The target is signal peptidase I.

Target sequence: MKNCLKTWTAMLAGAAALFAPTVLETTPLYVWNASDSVPIGLYRLRSADNLFVTELVAVQPPEPLAIFLDLNGYLPAGVPLLKRVLALPGQTVCRSGLTVSVDAIEMGEARDRDGRGRPLPKWQGCRVVGEGEFFVMNWQSVNSLDGRYFGFLPTSAVIGRAFPVWTWED

Starting nanobody sequence: QVQLVESGGGLVQPGGSLRLSCAASGFTFSEVDMNWYRQVPGQGLEWVTSIDDDGDTYYADSVKGRFTVSRDNPKSTVSLQMNSLKPEDTGVYYCMALSVGAGFWYHWGQGTQVTVSS

Modelled complex:
Amino acid sequence: MKNCLKTWTAMLAGAAALFAPTVLETTPLYVWNASDSVPIGLYRLRSADNLFVTELVAVQPPEPLAIFLDLNGYLPAGVPLLKRVLALPGQTVCRSGLTVSVDAIEMGEARDRDGRGRPLPKWQGCRVVGEGEFFVMNWQSVNSLDGRYFGFLPTSAVIGRAFPVWTWED
Amino acid sequence: QVQLVESGGGLVQPGGSLRLSCAASGFTFSEVDMNWYRQVPGQGLEWVTSIDDDGDTYYADSVKGRFTVSRDNPKSTVSLQMNSLKPEDTGVYYCMALSVGAGFWYHWGQGTQVTVSS
Repeated sequence: MKNCLKTWTAMLAGAAALFAPTVLETTPLYVWNASDSVPIGLYRLRSADNLFVTELVAVQPPEPLAIFLDLNGYLPAGVPLLKRVLALPGQTVCRSGLTVSVDAIEMGEARDRDGRGRPLPKWQGCRVVGEGEFFVMNWQSVNSLDGRYFGFLPTSAVIGRAFPVWTWED
Repeated sequence: QVQLVESGGGLVQPGGSLRLSCAASGFTFSEVDMNWYRQVPGQGLEWVTSIDDDGDTYYADSVKGRFTVSRDNPKSTVSLQMNSLKPEDTGVYYCMALSVGAGFWYHWGQGTQVTVSS
């Protein structure tokens, strides 16, 4: 009797685990990064209740941005952005020409063209990050398509905090 | 209400010319980047040319030297002069407005057919 119950419980638990992803909307537990703006490889996602500057996050681009990225071959639809938080509410982000700064500290430059010679989106001037917004920039990469081009993102677009599982660092 | 209406398409022989126009309304035209894309039969959308709010122009390699983009901000129009047309230029040409101001947005026009055939 007790062994039969343990077997039934294990079979039901196993069946539920197999079918749960098919009927539940779940955030991905893992993402693969194929771009070189951060180390290429596998990342694990955790919940991100309070963002902090420098952390790596996975972001579901808002639909207008997601479609634009897919159309131009920058990021396929349904694939999250993997970017670092650089500014949070109360901080000031500026772009003057190609130079991007946060709180008067120069963080890097944008490019005016992608690798195919196409113009990249641009913005100019200074703006304070509002509540419910944040700014992403992989400042160590000159080729990252990030807030230098598309501006601020809603914090509701964050699907998780990203941690490397195994990556290829050059 | 944002509206983009393309015109000027048609049938032309190889080596010929066409001038496309895109009339815009419902937004501050002078603050927006304007773009031309084309849909070639059997292929996806292809970027052709852009003109930004400062008037700087950008061209795909396949059209550079043959196409010229311009904008008339008082009339809220962007134009595409297409010279030395080739059969591979055949497609539906779309005007697209793009802005990163208060948020990232874009709008497409309805398209105009360009056919280059011998």

All structures and binding effects described here come from computation rather than measurement.

What happens when the starting nanobody takes V100D and Y106M, both in CDR3?

Result: The pair is predicted to diminish binding sharply. Originally, V100 rests against target P121, K122, W123 and F150, and Y106 against target P64 and I67. The mutant cannot be placed reliably. Burying aspartate's charge among nonpolar groups is a plausible cause, though neither substitution is tested alone.

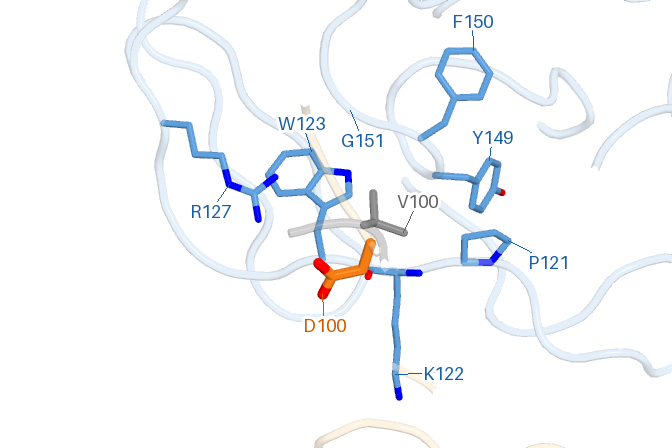
V100D beside target P121, W123 and F150, with the old side chain gray, the new one orange and target residues blue. Only one of the repeated predictions is pictured each time, with dashes for its possible hydrogen bonds; the text counts only contacts that most of the models share.

How does the starting design respond to D54G in CDR2 with F104Y and Y106G in CDR3?

Result: The calculation strongly disfavors this mutant and finds no dependable binding geometry. Glycines remove the side chains that form a salt bridge with target K122 and cover target P64 and I67. Tyrosine also adds a hydroxyl that may suit F104's nonpolar surroundings poorly: target P64, L65, F68, P121 and F150.

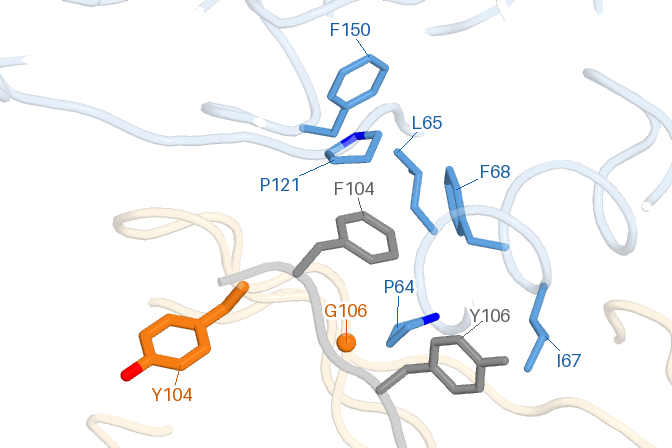
F104Y and Y106G near target P64, I67, F68 and F150.

What comes of pairing S50L in CDR2 with F104Q?

Result: This mutant underperforms badly in silico, and its position on the target is uncertain. Leucine adds bulk where S50 meets target P119, while glutamine puts a polar amide in place of the ring lying against target F68 and F150. Losing that hydrophobic packing probably contributes.

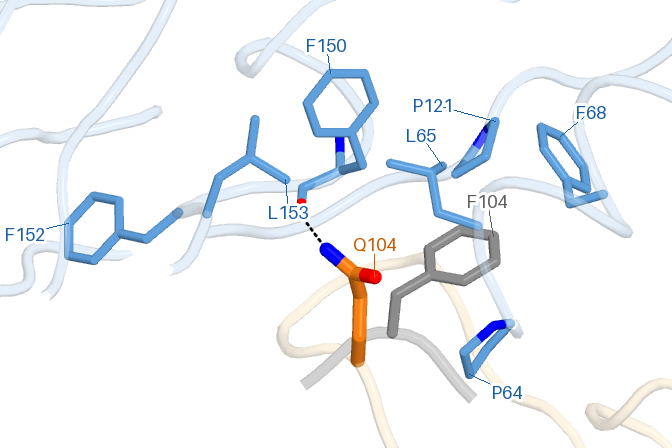
F104Q among target L65, F68, P121 and F150.

How do S50R and Y58S, both in CDR2, fare?

Result: They are predicted to diminish binding, so the starting design stays. R50 still touches target P119. S58 does too, but trades tyrosine's packing against target R113 for a hydrogen bond. Binder V100 also loses contact with target P121 and K122, and the new bond may not repay the lost packing.

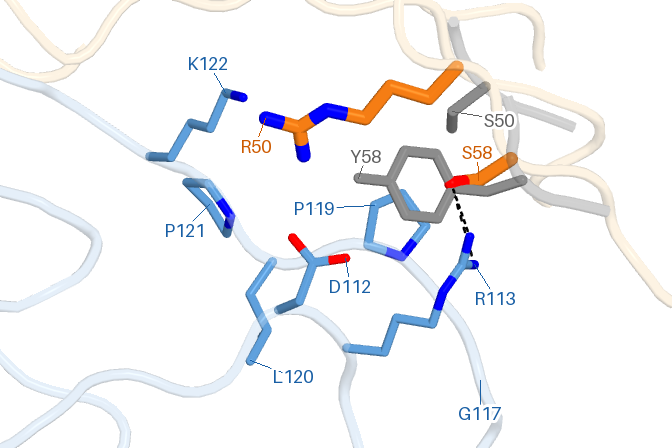
Y58S and S50R near target R113 and P119.

What is the effect of D33E in CDR1 together with S50A?

Result: The pair is predicted to boost binding, and this mutant becomes the best design so far. D33 only grazes target K122, whereas the longer E33 reaches a salt bridge with target R118. A50 keeps serine's contact with target P119, and binder W47 and M96 gain contacts with target G117 and F68, respectively. Glutamate's reach may help, but its share cannot be separated.

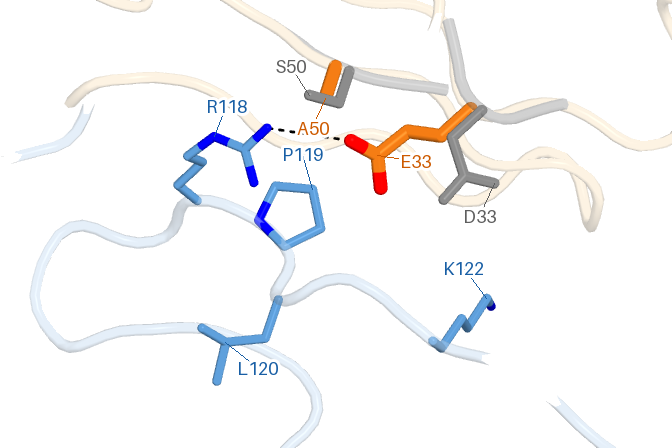
D33E and S50A near target R118, P119 and K122.

What if this design takes D54N and Y58L in CDR2?

Result: Predicted binding diminishes steeply, with no trustworthy pose. Asparagine removes the charge that pairs with target K122, and leucine replaces the flat ring lying against target R113 and P119. Either loss could matter.

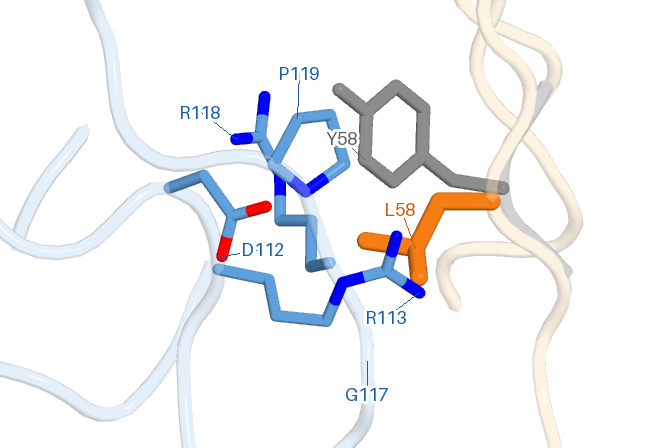
Y58L, overlaid on the earlier design's pose, near target R113 and P119.

Where do A50S and T57L in CDR2, combined with Y106M, lead?

Result: The calculation favors this mutant, and all three substitutions carry forward. The restored S50 still meets target P119, while L57 brushes target R113 where threonine has no lasting contact. Flexible, nonpolar M106 keeps tyrosine's packing against target P64, I67 and F68 but gives up a hydrogen bond to the P64 backbone. Binder M96 and V100 lose some packing too, so the contacts do not explain the gain.

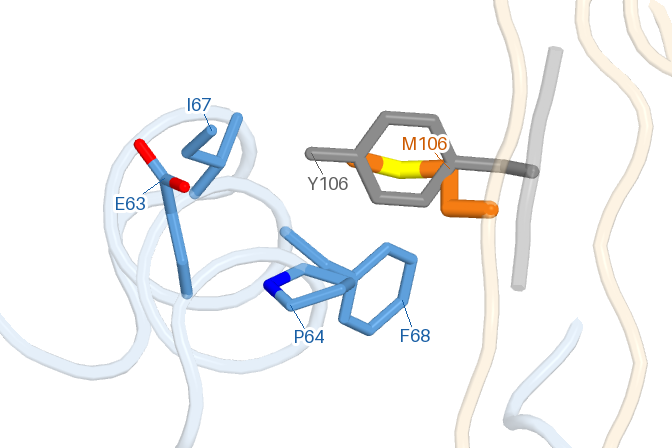
Y106M beside target P64, I67 and F68.

What follows from E33D with V100A?

Result: Predicted binding is essentially unchanged, and neither is kept. E33, which now lies against target P119, becomes an aspartate that skims target K122. A100 loses valine's contact with target K122 but retains target W123 and F150, suggesting that a small nonpolar side chain suffices here.

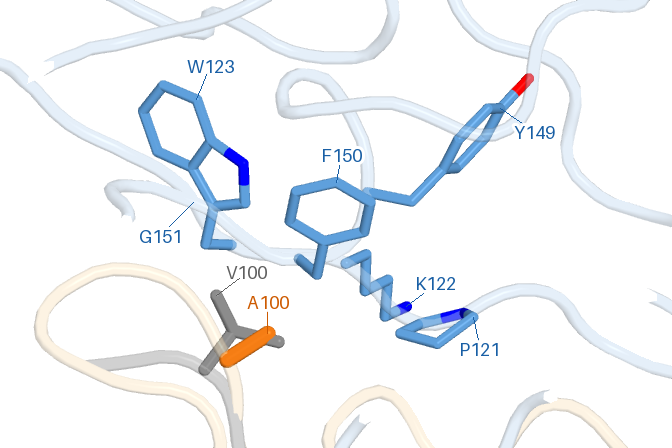
V100A beside target K122, W123 and F150.

How does the combination of Y58K and V100E perform?

Result: It is heavily disfavored by the calculation, which yields no reliable complex. Lysine replaces a ring with a positive charge beside target R113, and glutamate brings a negative charge toward target W123 and F150. Together with the V100D mutant, this suggests that position 100 tolerates acids poorly despite nearby target K122.

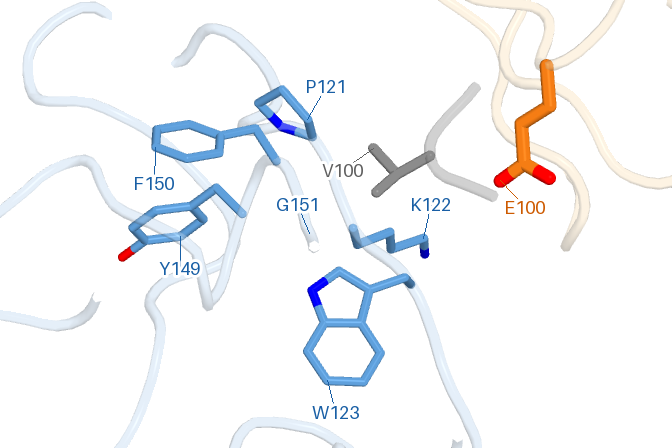
V100E, overlaid on the earlier design's pose, near target K122, W123 and F150.

What do D53Y and Y58W in CDR2 do alongside F104L?

Result: The mutant underperforms in silico. Position 53 makes only glancing contact before and after, and W58 adds target D112 to tyrosine's contacts. Of the pocket that F104 fills, however, L104 reaches only target L65, and binder S50 loses target P119. Hydrophobic character alone may be insufficient at position 104.

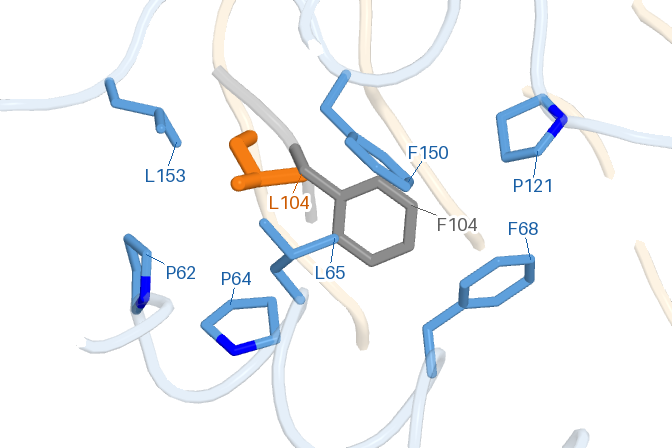
F104L among target P64, L65, F68 and F150.

What happens with Y58Q plus A102R and F104H in CDR3?

Result: A large drop in binding is predicted, and the mutant's placement is unresolved. A102 scarcely reaches target E133, so it has little contact to lose. Likelier causes are removing Y58's ring from target R113 and P119 and putting polar histidine in F104's hydrophobic pocket.

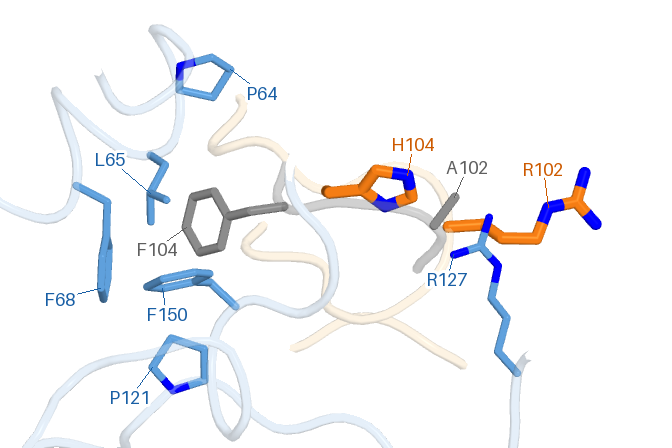
F104H and A102R, overlaid on the earlier design's pose, near target F68, R127 and F150.

How do the neighboring CDR3 substitutions G101K and A102D affect the design?

Result: The calculation shows no clear preference, so the best design so far stands. Position 101 has no persistent target contact either way, and D102 loses alanine's faint touch on target E133. The charges are probably tolerated because they stay outside the packed interface.

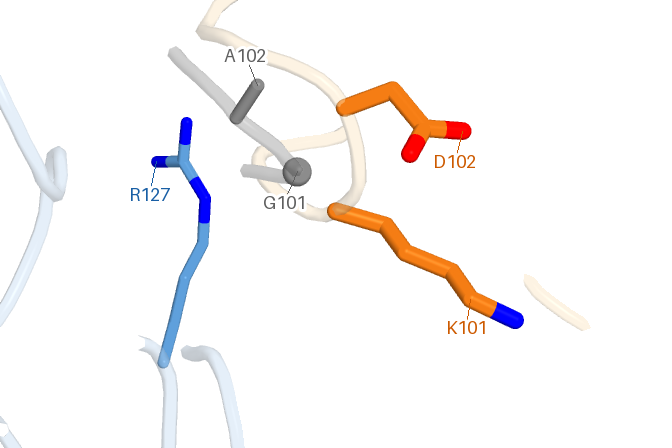
A102D and G101K with target R127.

What about V32A in CDR1 with S99G in CDR3?

Result: This mutant outperforms the best design so far in silico and replaces it. Neither position steadily touches the target, before or after. Nearby, however, backbone-to-backbone hydrogen bonds form between binder A102 and target F152, and between binder F104 and target F150. The smaller residues may let CDR3 settle against the target, though neither can be credited alone.

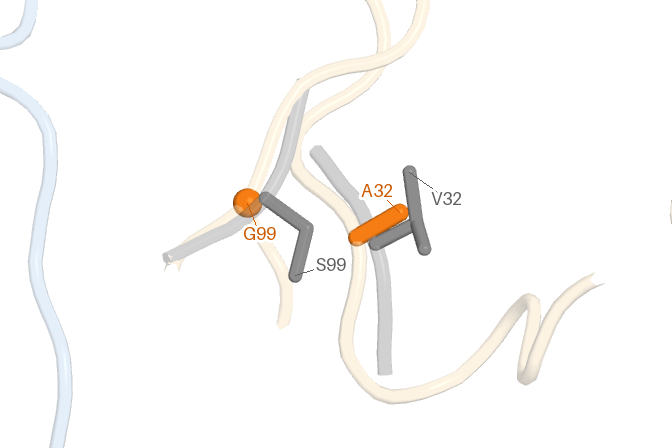
V32A and S99G, with no target residue close enough to draw.

What is the outcome of D56N in CDR2 with A102R and M106I?

Result: The mutant performs about equally in silico and is not retained. R102 keeps the backbone bond to target F152 and exchanges packing on target R127 for packing on F152, adding a salt bridge to target E133 and a hydrogen bond to the target V128 backbone. N56 newly grazes target K122. I106 loses methionine's contact with target F68, which may offset these additions.

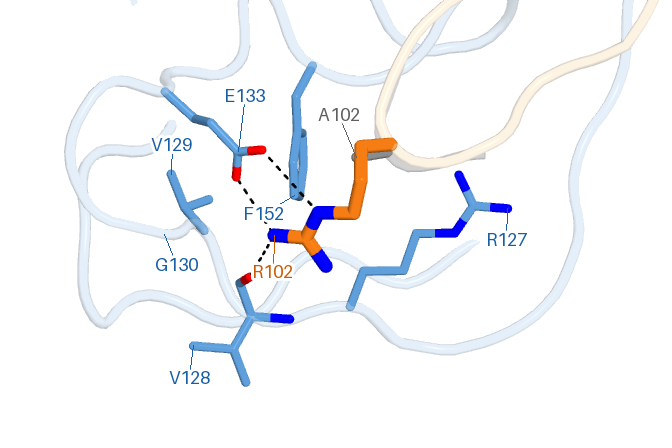
A102R near target R127, V128, E133 and F152.

How does CDR3 respond to A102V with G103R?

Result: Predicted binding holds roughly level, and the design stays as it is. V102 packs against target F152 instead of R127 and preserves the backbone bond. Where G103 only brushes target F150 and F152, R103 forms a salt bridge with target E133 and touches target P154. Extra contacts in this area again bring no clear computed benefit.

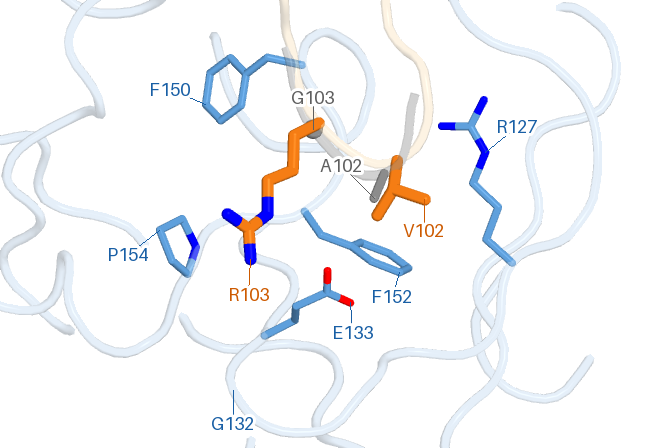
A102V and G103R near target E133, F152 and P154.

What does E33W do together with M106V?

Result: The pair is predicted to diminish binding greatly. W33 extends beyond target P119 to L120, P121 and K122, but the short V106 hardly reaches target P64 and F68. Binder S50 loses target P119, and the CDR3 backbone bonds to target F150 and F152 disappear. Tryptophan's bulk may shift the binder while valine leaves a gap.

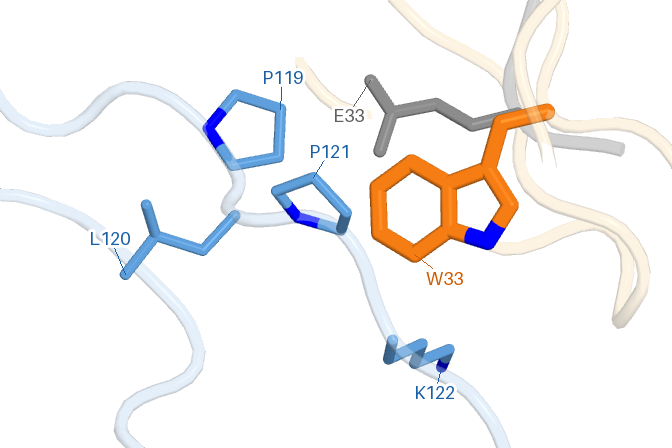
E33W along target P119, L120, P121 and K122.

How does V100L fare when paired with A102V?

Result: This mutant is disfavored by the calculation. L100 meets target W123 and F150 as valine does, but V102 merely skims target R127, and the backbone bonds to target F150 and F152 are lost. Because A102V is tolerated alongside G103R, the larger leucine may be what displaces the loop.

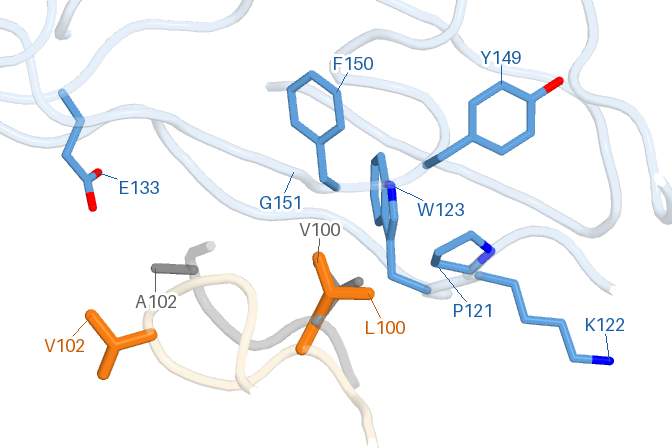
V100L and A102V near target W123, E133 and F150.

What results from D52N and Y58F in CDR2 with F104H?

Result: The mutant underperforms by a wide margin in silico, with no credible pose. N52 cannot make aspartate's salt bridge to target K122, F58 lacks tyrosine's hydroxyl, and H104 brings polarity to a nonpolar pocket. Every mutant replacing F104 is disfavored, although each carries other substitutions too.

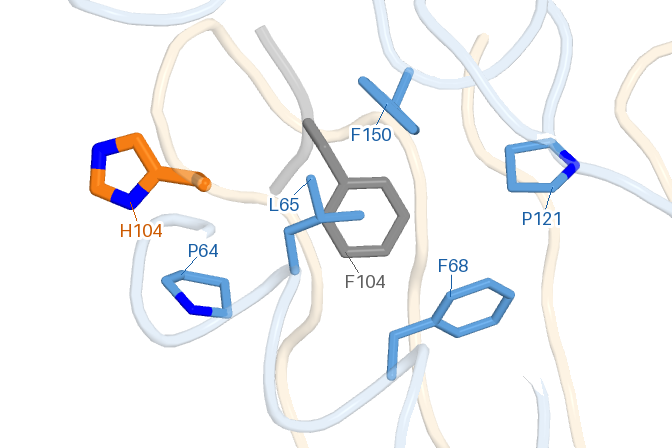
F104H, overlaid on the earlier design's pose, among target L65, F68, P121 and F150.

The best design overall carries V32A, D33E, T57L, S99G and Y106M, and is predicted to bind far better than the starting nanobody, with a confidently modelled interface.

Final sequence: QVQLVESGGGLVQPGGSLRLSCAASGFTFSEAEMNWYRQVPGQGLEWVTSIDDDGDLYYADSVKGRFTVSRDNPKSTVSLQMNSLKPEDTGVYYCMALGVGAGFWMHWGQGTQVTVSS

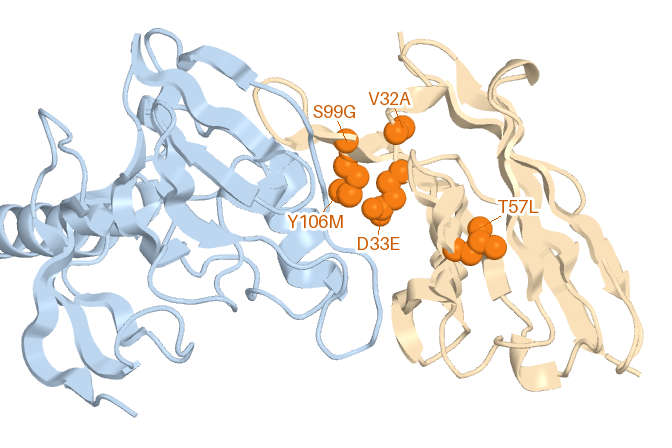
The final complex, with the target pale blue, the binder pale orange and side chains that differ from the start as orange spheres.

Against this target, the predictions favor a hydrophobic CDR3: phenylalanine at 104 and leucine at 98 against target F68 and P121, a small nonpolar residue at 100 against target W123 and F150, and a residue such as methionine at 106 covering target P64 and I67. Small residues at 32 and 99 appear to help the loop hydrogen-bond to the target backbone at F150 and F152.

Around this core, the favored design offers aspartates at 52 to 54 to target K122, an aromatic ring at 58 to target R113 and P119, and a small residue at 50 and an acidic one at 33 near target P119. Binder framework residues Y37, L45 and W108 cover target L71, and binder W47 covers target R118 and P119, though none of these is varied.

Since the substitutions come in groups, individual effects remain inferences. The predictions nonetheless argue against replacing F104, placing an acid or a larger side chain at 100, removing the ring at 58, neutralizing D52 or D54, and combining a bulky residue at 33 with a short one at 106.